The starting design is an antibody Fv that sits against a largely helical surface of a Bacillus group-specific protein. All structures and outcomes described here are computed predictions, and none has been measured experimentally.

Target: MKENEKNVADKILEQLERRIDLIATKFMNGKSDRLESQKELEGIEGICRDILNTLYPIAEEKTKSINELFMKTSELLRV

Starting design: VH: QVQLQQSGPRLVRPSQTLSLTCAISGDSISNTNNVWSWIRQSPSRGLEWLGRTLLYKGWFNDYAVSVKSRITVNPDTSRNQFTLQLNSVTPEDTALYYCARFVLKKDDFYRDYWGQGTLVTVSS VL: QSALTQPASVSGSPGQSITISCTGTSSDVGGFNSVTWYQQHPDKAPKVLLYYVSKRPSGVSSRFSGSKSGNTASLTISGLQAEDQADYHCSSPDRNPPNVFGGGTKLTVL

Co-folded model of the target and the binder:
Amino acid sequence: MKENEKNVADKILEQLERRIDLIATKFMNGKSDRLESQKELEGIEGICRDILNTLYPIAEEKTKSINELFMKTSELLRV
Amino acid sequence: QVQLQQSGPRLVRPSQTLSLTCAISGDSISNTNNVWSWIRQSPSRGLEWLGRTLLYKGWFNDYAVSVKSRITVNPDTSRNQFTLQLNSVTPEDTALYYCARFVLKKDDFYRDYWGQGTLVTVSS
Amino acid sequence: QSALTQPASVSGSPGQSITISCTGTSSDVGGFNSVTWYQQHPDKAPKVLLYYVSKRPSGVSSRFSGSKSGNTASLTISGLQAEDQADYHCSSPDRNPPNVFGGGTKLTVL
């Protein structure tokens, strides 16, 4: 039960990570402008925070890594 | 202490390529928290952001629209430096050129470091 | 013509307060909450004075403050001093990379 819970959590976190990485990659590849990309990232900020907080006790290292990715993507768009 | 030392020619003829180098000490060009930029300043147009390079998974560059077709910014990890190459220059490219390091990571402090500046004249 | 509009010059007497404006559009100043102000003394590189509209780097006096409303950011210098005489530049992220600058403001302390 606990191992299955971790496997589901890891899968959810991988999807979240992909979503954040896609925003950054689209911007860097010229497929999205800076303002569009910022609005897209802002649009997922609430759900991202909720998911990371909920899954933190189960997958502490991965949630920290994804939070860092979110913050770095945010700064990429604002620098 | 981070220091940025610029080098390159001060006089370039029209239609030639302007090449400048920014050598980094006290930090690594591969530091993913940093953005390495070229900025120029002229009396007629003030400050202009030309382009930047940073390591974000792979090397990423972006360039001002006004120079995008003529500019290249290259990181050189072996020499811990980055370069500006601006092709097909005209007298409108005459300016004081700066390299600068900016921080990619948000925190409670912010520090920028600038090279000493290189005045480049484009003239026949 | 710069992307962000600043007054060309501003003057004030020691001890007074002055405000420098920086006006853009919804694609830059209005679209981002990330205006940066630079101070530049003669023959020196620019130096960040404020970032993210109103945050001060370590070592910058609390006499410098910033704000933004809509498409206009403002730098306020209170208790004006002789060493404040410099050029002041604003910048903002823009819809298209890289950032855009204002034309600069020369501050004269009388």
């Amino acid at each position: 039960m606990k191992e299955n819970e971790k496997n589901v959590a890891d899968k959810i976190l991988e999807q979240l990570e992909r979503r954040i990485d896609l925003i950054a990659t689209k911007f860097m590849n010229g497929k999205s402008d800076r303002l569009e990309s910022q609005k897209e990232l802002e649009g997922i900020e609430g759900i991202c925070r909720d998911i990371l907080n909920t899954l933190y006790p189960i997958a502490e290292e991965k949630t920290k890594s994804i939070n860092e990715l979110f913050m770095k993507t945010s700064e990429l768009l604002r620098v | 202490q981070v220091q940025l030392q610029q080098s390159g020619p001060r006089l370039v003829r029209p239609s030639q390529t302007l090449s400048l180098t920014c050598a980094i000490s006290g930090d690594s060009i591969s530091n993913t928290n940093n953005v390495w930029s070229w900025i120029r300043q002229s009396p007629s147009r003030g400050l202009e952001w030309l382009g930047r390079t940073l390591l974000y998974k792979g090397w990423f560059n972006d360039y001002a629209v006004s120079v995008k077709s003529r500019i290249t910014v290259n990181p050189d990890t072996s020499r811990n430096q980055f370069t500006l190459q601006l092709n097909s220059v005209t007298p409108e490219d005459t300016a004081l050129y700066y390299c600068a390091r900016f921080v990619l990571k948000k925190d409670d402090f912010y520090r920028d470091y600038w090279g000493q500046g290189t005045l480049v004249t484009v003239s026949s | 013509q710069s992307a962000l509009t600043q007054p060309a010059s501003v003057s004030g007497s020691p001890g007074q307060s002055i405000t420098i404006s920086c006006t853009g559009t919804s694609s830059d100043v209005g679209g981002f909450n990330s205006v940066t102000w630079y101070q530049q003394h003669p023959d020196k590189a620019p130096k960040v004075l404020l970032y993210y509209v109103s945050k001060r780097p370590s070592g910058v006096s609390s006499r410098f403050s910033g704000s933004k409303s809509g498409n206009t950011a403002s730098l306020t210098i209170s208790g004006l001093q002789a060493e404040d005489q410099a050029d002041y530049h604003c910048s903002s992220p823009d819809r298209n990379p890289p950032n855009v600058f204002g034309g600069g403001t020369k501050l004269t302390v009388l």

Numbering runs sequentially along each chain. Antibody residues are marked VH or VL, and unmarked residues belong to the target.

VH Tyr56, VH Phe60 and VH Leu104 cover a nonpolar patch that includes Ala24, Phe27, Met28 and Leu76, while VH Lys57 pairs with Asp21. The VL loops meet a more charged region comprising Asp33, Arg34, Glu75 and Arg78. This design is the first reference, and any variant that ranks higher takes its place.

## Variant 1: VH K106I

VH Lys106, in CDR-H3, rests against Glu75. With isoleucine there, the ranking is about the same and the reference stands. The new side chain also meets Glu75, suggesting that this contact needs no positive charge.

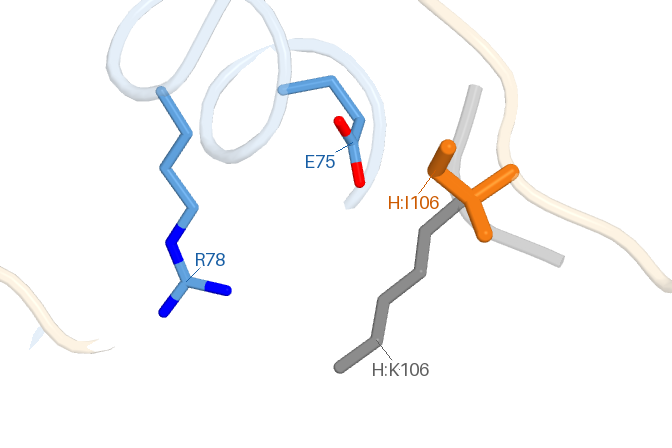
VH K106I beside Glu75 and Arg78, with the old side chain gray, the new one orange and target residues blue. Throughout, dashed lines are the polar contacts of just the one model drawn; the text counts only contacts that most of the models share.

## Variant 2: VL R95F

Phenylalanine replaces VL Arg95, a CDR-L3 residue that forms a salt bridge with Asp33, lies against Leu35 and shares a backbone hydrogen bond with Arg34. The variant ranks far lower and is dropped. The ring contacts Leu35 and Gln38 in a shifted pose, and VH Thr32 loses a hydrogen bond to Lys72. Arginine's polar contacts probably help position the whole Fv.

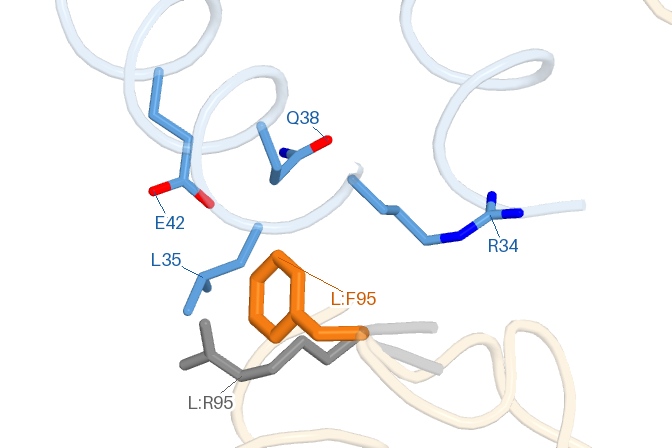
VL R95F with Arg34, Leu35, Gln38 and Glu42, the old binder overlaid on the new pose.

## Variant 3: VL D94G

VL Asp94, which hydrogen-bonds to Arg34 through its own backbone, becomes glycine. The ranking hardly moves, so aspartate stays. Glycine makes the same bond, which may explain why the side chain is dispensable.

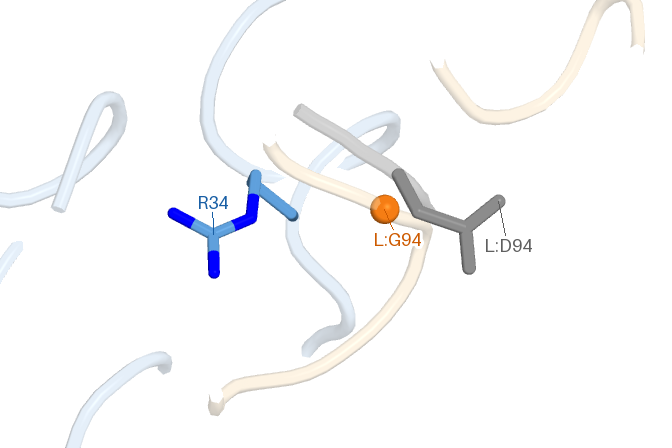
VL D94G next to Arg34.

## Variant 4: VH K106Y

Tyrosine now takes the place of VH Lys106 against Glu75. This variant ranks level with the reference and is not kept. The ring preserves the contact, as isoleucine does, so the site appears tolerant of quite different shapes.

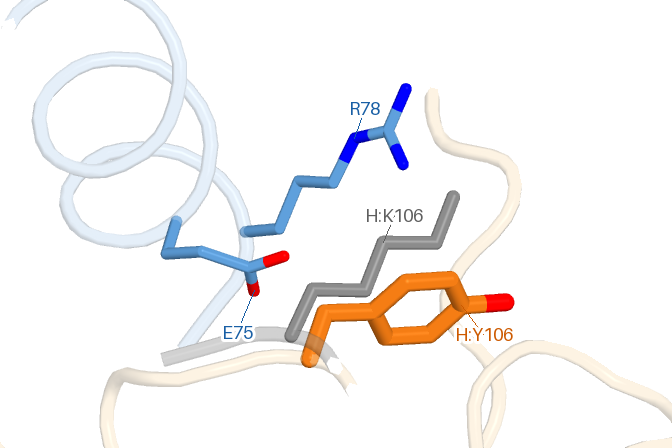
VH K106Y beside Glu75 and Arg78.

## Variant 5: VH N33Y/Y110L and VL N96S

VH Asn33 grazes Lys72, VL Asn96 grazes Asp33, and VH Tyr110 has no consistent target contact. Mutated together, they give a design that ranks higher and becomes the reference.

VH Tyr33 lies against Lys72, while the other two new residues make no lasting contact. VH Leu54 gains Met28, and VH Tyr56 trades its hydrogen bond to Thr73 for one to Asp21. An aromatic ring suits lysine's long hydrocarbon stem, but no single mutation can be credited.

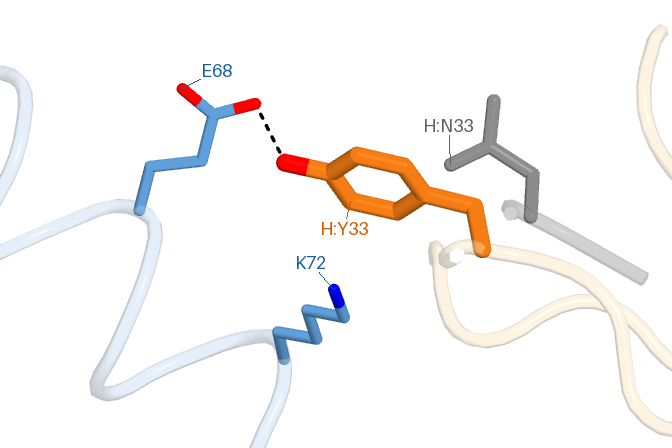
VH N33Y with Glu68 and Lys72.

## Variant 6: VH Y56G and VL G31S/R95E

VH Tyr56 spans Asp21, Ala24, Thr25 and Met28, VL Gly31 brushes Leu35 and Gln38, and VL Arg95 pairs with Asp33. Changing all three sends the design far lower, and it is discarded. No reliable pose emerges. Removing a large ring and placing an acid near Asp33 are both plausible causes.

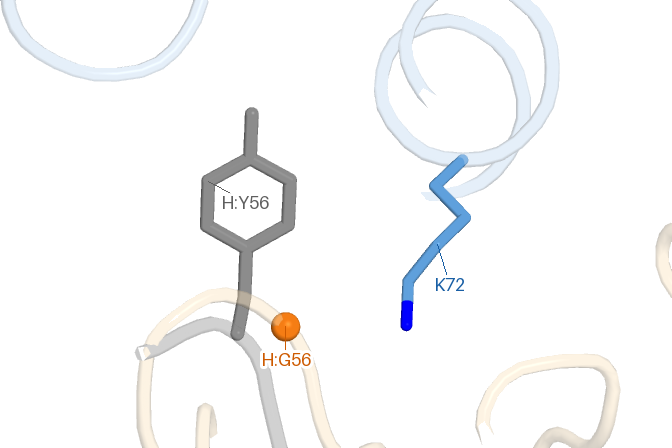
VH Y56G with Lys72, the old binder overlaid on the new pose.

## Variant 7: VH T32N and VL P93F/N99L

VH Thr32 hydrogen-bonds to Lys72. VL Pro93 sits against Arg34 and Arg78, and VL Asn99 bonds to Arg34 and the Arg78 backbone. The triple mutant ranks far lower, leaving the reference in place. Its placement is too uncertain to assign contacts. Nonpolar bulk may crowd the two arginines, though the mutations' effects cannot be separated.

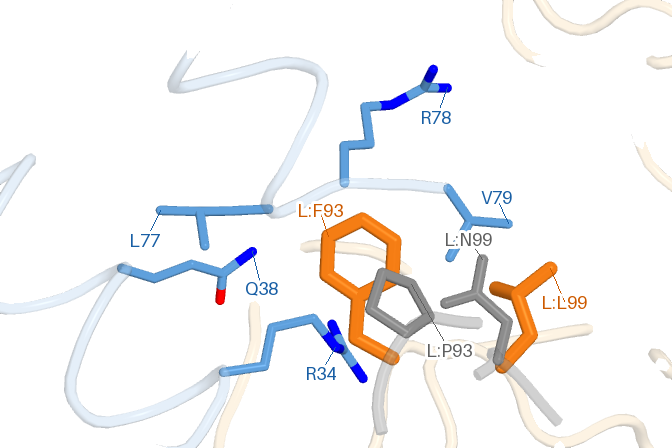
VL P93F/N99L among Arg34, Gln38, Leu77, Arg78 and Val79.

## Variant 8: VH Y56L

VH Tyr56, which bonds to Asp21 and covers Ala24, Thr25 and Met28, is changed alone to leucine. The result ranks far lower, and tyrosine is retained. Leucine only skims Ala24 and Leu76, and the neighbouring VH Lys57 loses its salt bridge to Asp21. Hydrophobicity alone seems insufficient: this patch probably needs the ring's reach and breadth.

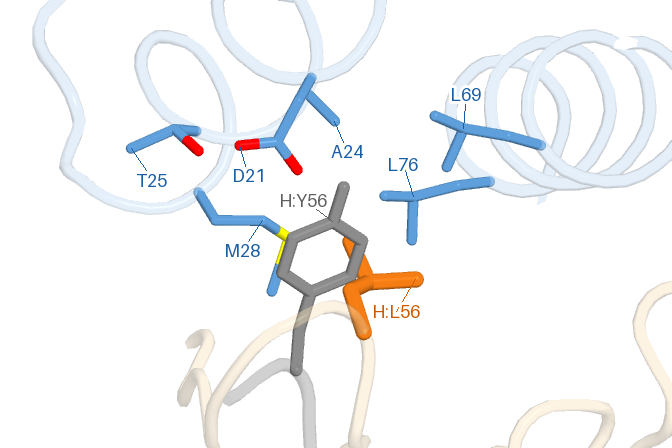
VH Y56L with Asp21, Ala24, Thr25, Met28, Leu69 and Leu76.

## Variant 9: VL S34A

This mutation removes the hydroxyl from VL Ser34, which touches Arg78. The ranking is essentially unchanged, and serine remains. Alanine keeps the contact, although VL Asn99 loses its bond to the Arg78 backbone. A small side chain appears to be enough here.

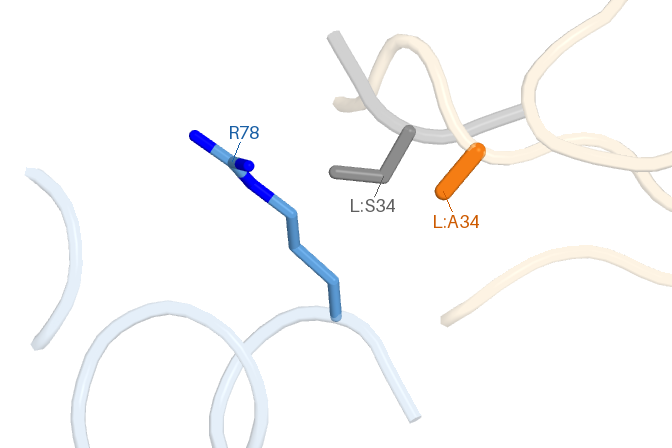
VL S34A against Arg78.

## Variant 10: VL Y52N

VL Tyr52, in CDR-L2, hydrogen-bonds to Glu75 and leans on both Glu75 and Arg78. Asparagine ranks about equally and is not adopted. It retains only a glancing contact with Arg78, implying that the tyrosine contributes less than its contacts suggest.

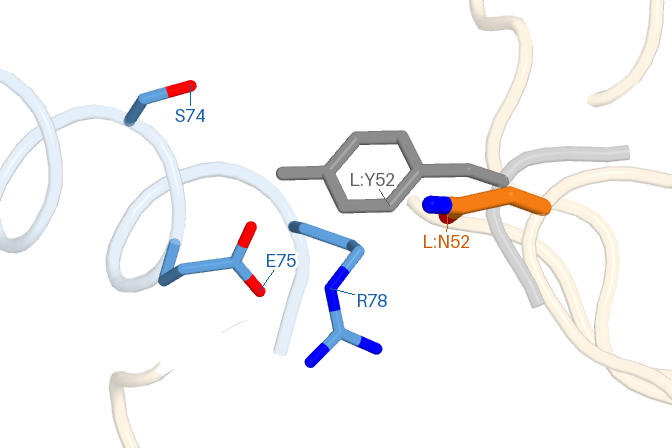
VL Y52N near Ser74, Glu75 and Arg78.

## Variant 11: VH K105N

VH Lys105, in marginal contact with Glu75, becomes asparagine. The design ranks lower and is set aside. Asparagine touches Glu75 just as lightly, so local contacts do not explain the drop. Elsewhere, VH Tyr56 moves from Asp21 back toward Lys72 and Thr73.

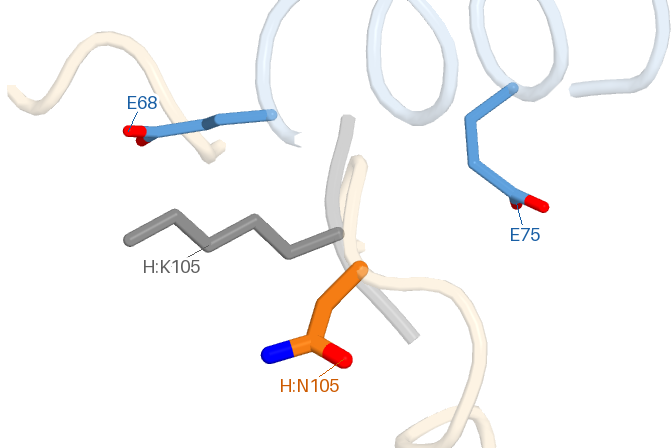
VH K105N with Glu68 and Glu75.

## Variant 12: VL N99E

Glutamate replaces VL Asn99, the hydrogen-bond partner of Arg34 and the Arg78 backbone. The reference holds, as this variant ranks lower. Both bonds vanish, and glutamate scarcely meets Arg34 despite their opposite charges. The shorter amide, able both to donate and to accept hydrogen bonds, probably fits better.

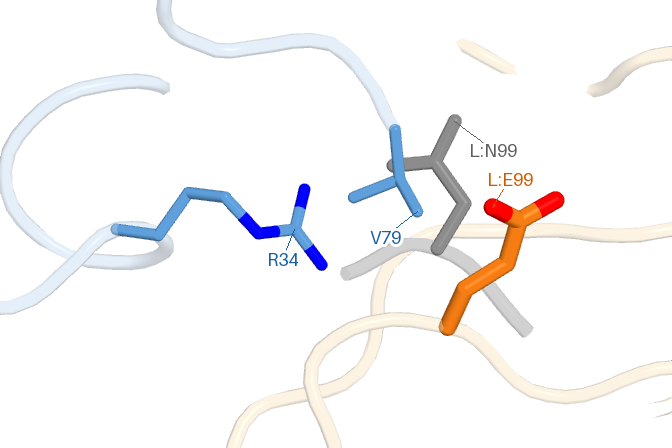
VL N99E with Arg34 and Val79, the old binder overlaid on the new pose.

## Variant 13: VH G58K

VH Gly58, in CDR-H2, has no regular contact with the target. Lysine here ranks higher and is carried into a new reference. It just reaches Asn29, and VH Lys106 regains contact with Glu75. These small changes offer no clear explanation for the gain.

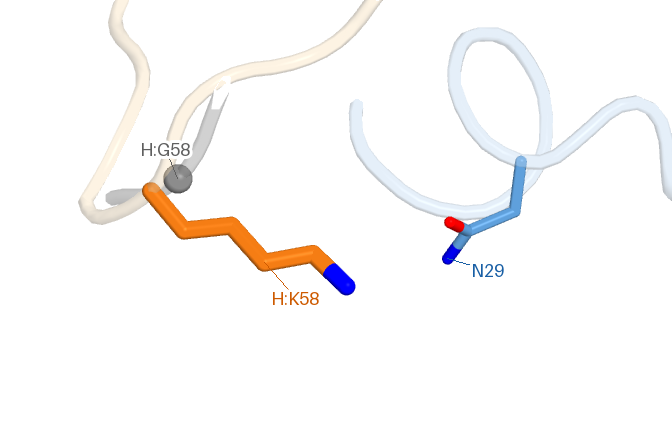
VH G58K near Asn29.

## Variant 14: VL P97S

VL Pro97, which rests on Phe27, is exchanged for serine. The variant ranks higher and takes over as the reference. Serine itself only brushes Arg34, but VH Tyr33 gains a hydrogen bond to Glu68 and VH Arg52 one to the Leu76 backbone. VH Tyr56 leaves Asp21 for Lys72. Releasing proline's backbone constraint may let the Fv settle differently.

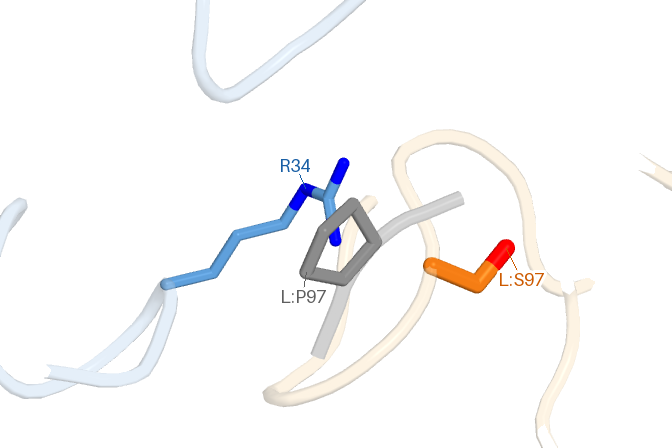
VL P97S with Arg34, the old binder overlaid on the new pose.

## Variant 15: VH R52W/Y56M/F60V

VH Arg52 bonds to the backbones of Leu76 and Val79, despite lying close to the like-charged Arg34. VH Tyr56 covers Ala24, Met28 and Lys72, and VH Phe60 covers Phe27 and Met28. The combined replacement ranks far lower and is rejected.

Tryptophan meets Met28 and Leu76 without the hydrogen bonds, methionine hardly reaches Leu76, and valine keeps only Met28. Losing VH Tyr56 could be enough, as variant 8 suggests, but the other mutations may contribute.

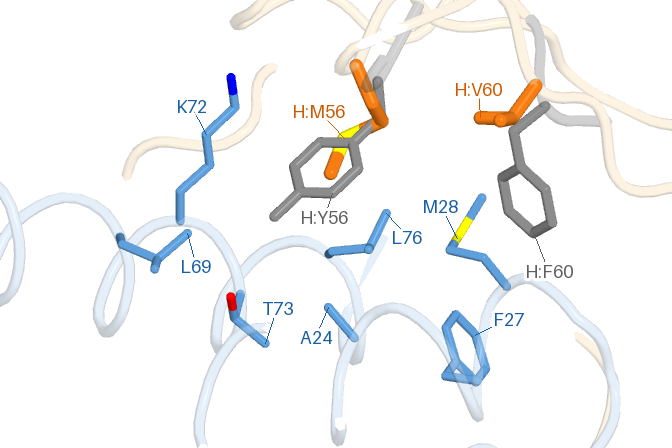
VH Y56M/F60V with Ala24, Phe27, Met28, Leu69, Lys72, Thr73 and Leu76.

## What the target asks of a binder

The best design is variant 14, which carries VH N33Y/G58K/Y110L and VL N96S/P97S. It ranks far higher than the start, and its interface is predicted with confidence.

Final design: VH: QVQLQQSGPRLVRPSQTLSLTCAISGDSISNTYNVWSWIRQSPSRGLEWLGRTLLYKKWFNDYAVSVKSRITVNPDTSRNQFTLQLNSVTPEDTALYYCARFVLKKDDFLRDYWGQGTLVTVSS VL: QSALTQPASVSGSPGQSITISCTGTSSDVGGFNSVTWYQQHPDKAPKVLLYYVSKRPSGVSSRFSGSKSGNTASLTISGLQAEDQADYHCSSPDRSSPNVFGGGTKLTVL

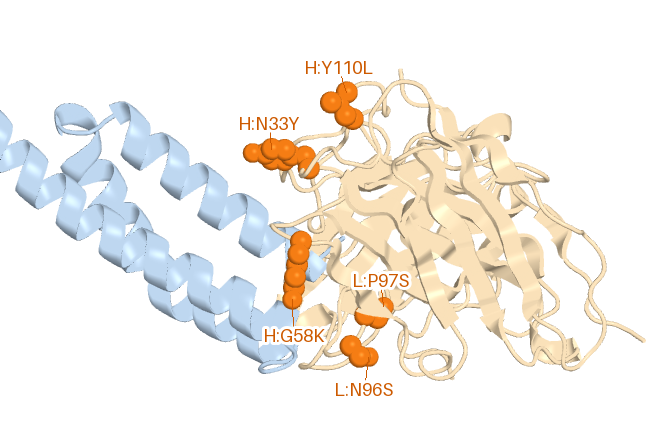
The final complex, with the target pale blue, the binder pale orange and the mutated side chains as orange spheres.

The predictions favor two anchors: a broad aromatic side chain, VH Tyr56, over Ala24 and Met28, and a basic one, VL Arg95, paired with Asp33. They also favor the short amide of VL Asn99 and, for less evident reasons, VH Lys58, VH Lys105 and VL Ser97. VH Thr32, VH Tyr33, VH Arg52, VH Phe60 and VL Pro93 supply further hydrogen bonds and packing, although these positions are tested only in combination.

VH Lys106, VL Ser34, VL Tyr52 and VL Asp94 tolerate the substitutions tried. For predicted binding, the changes to avoid are shrinking the aromatic anchor, replacing the arginine that faces Asp33, and putting glutamate at VL position 99, where opposite charge does not secure a pairing with Arg34.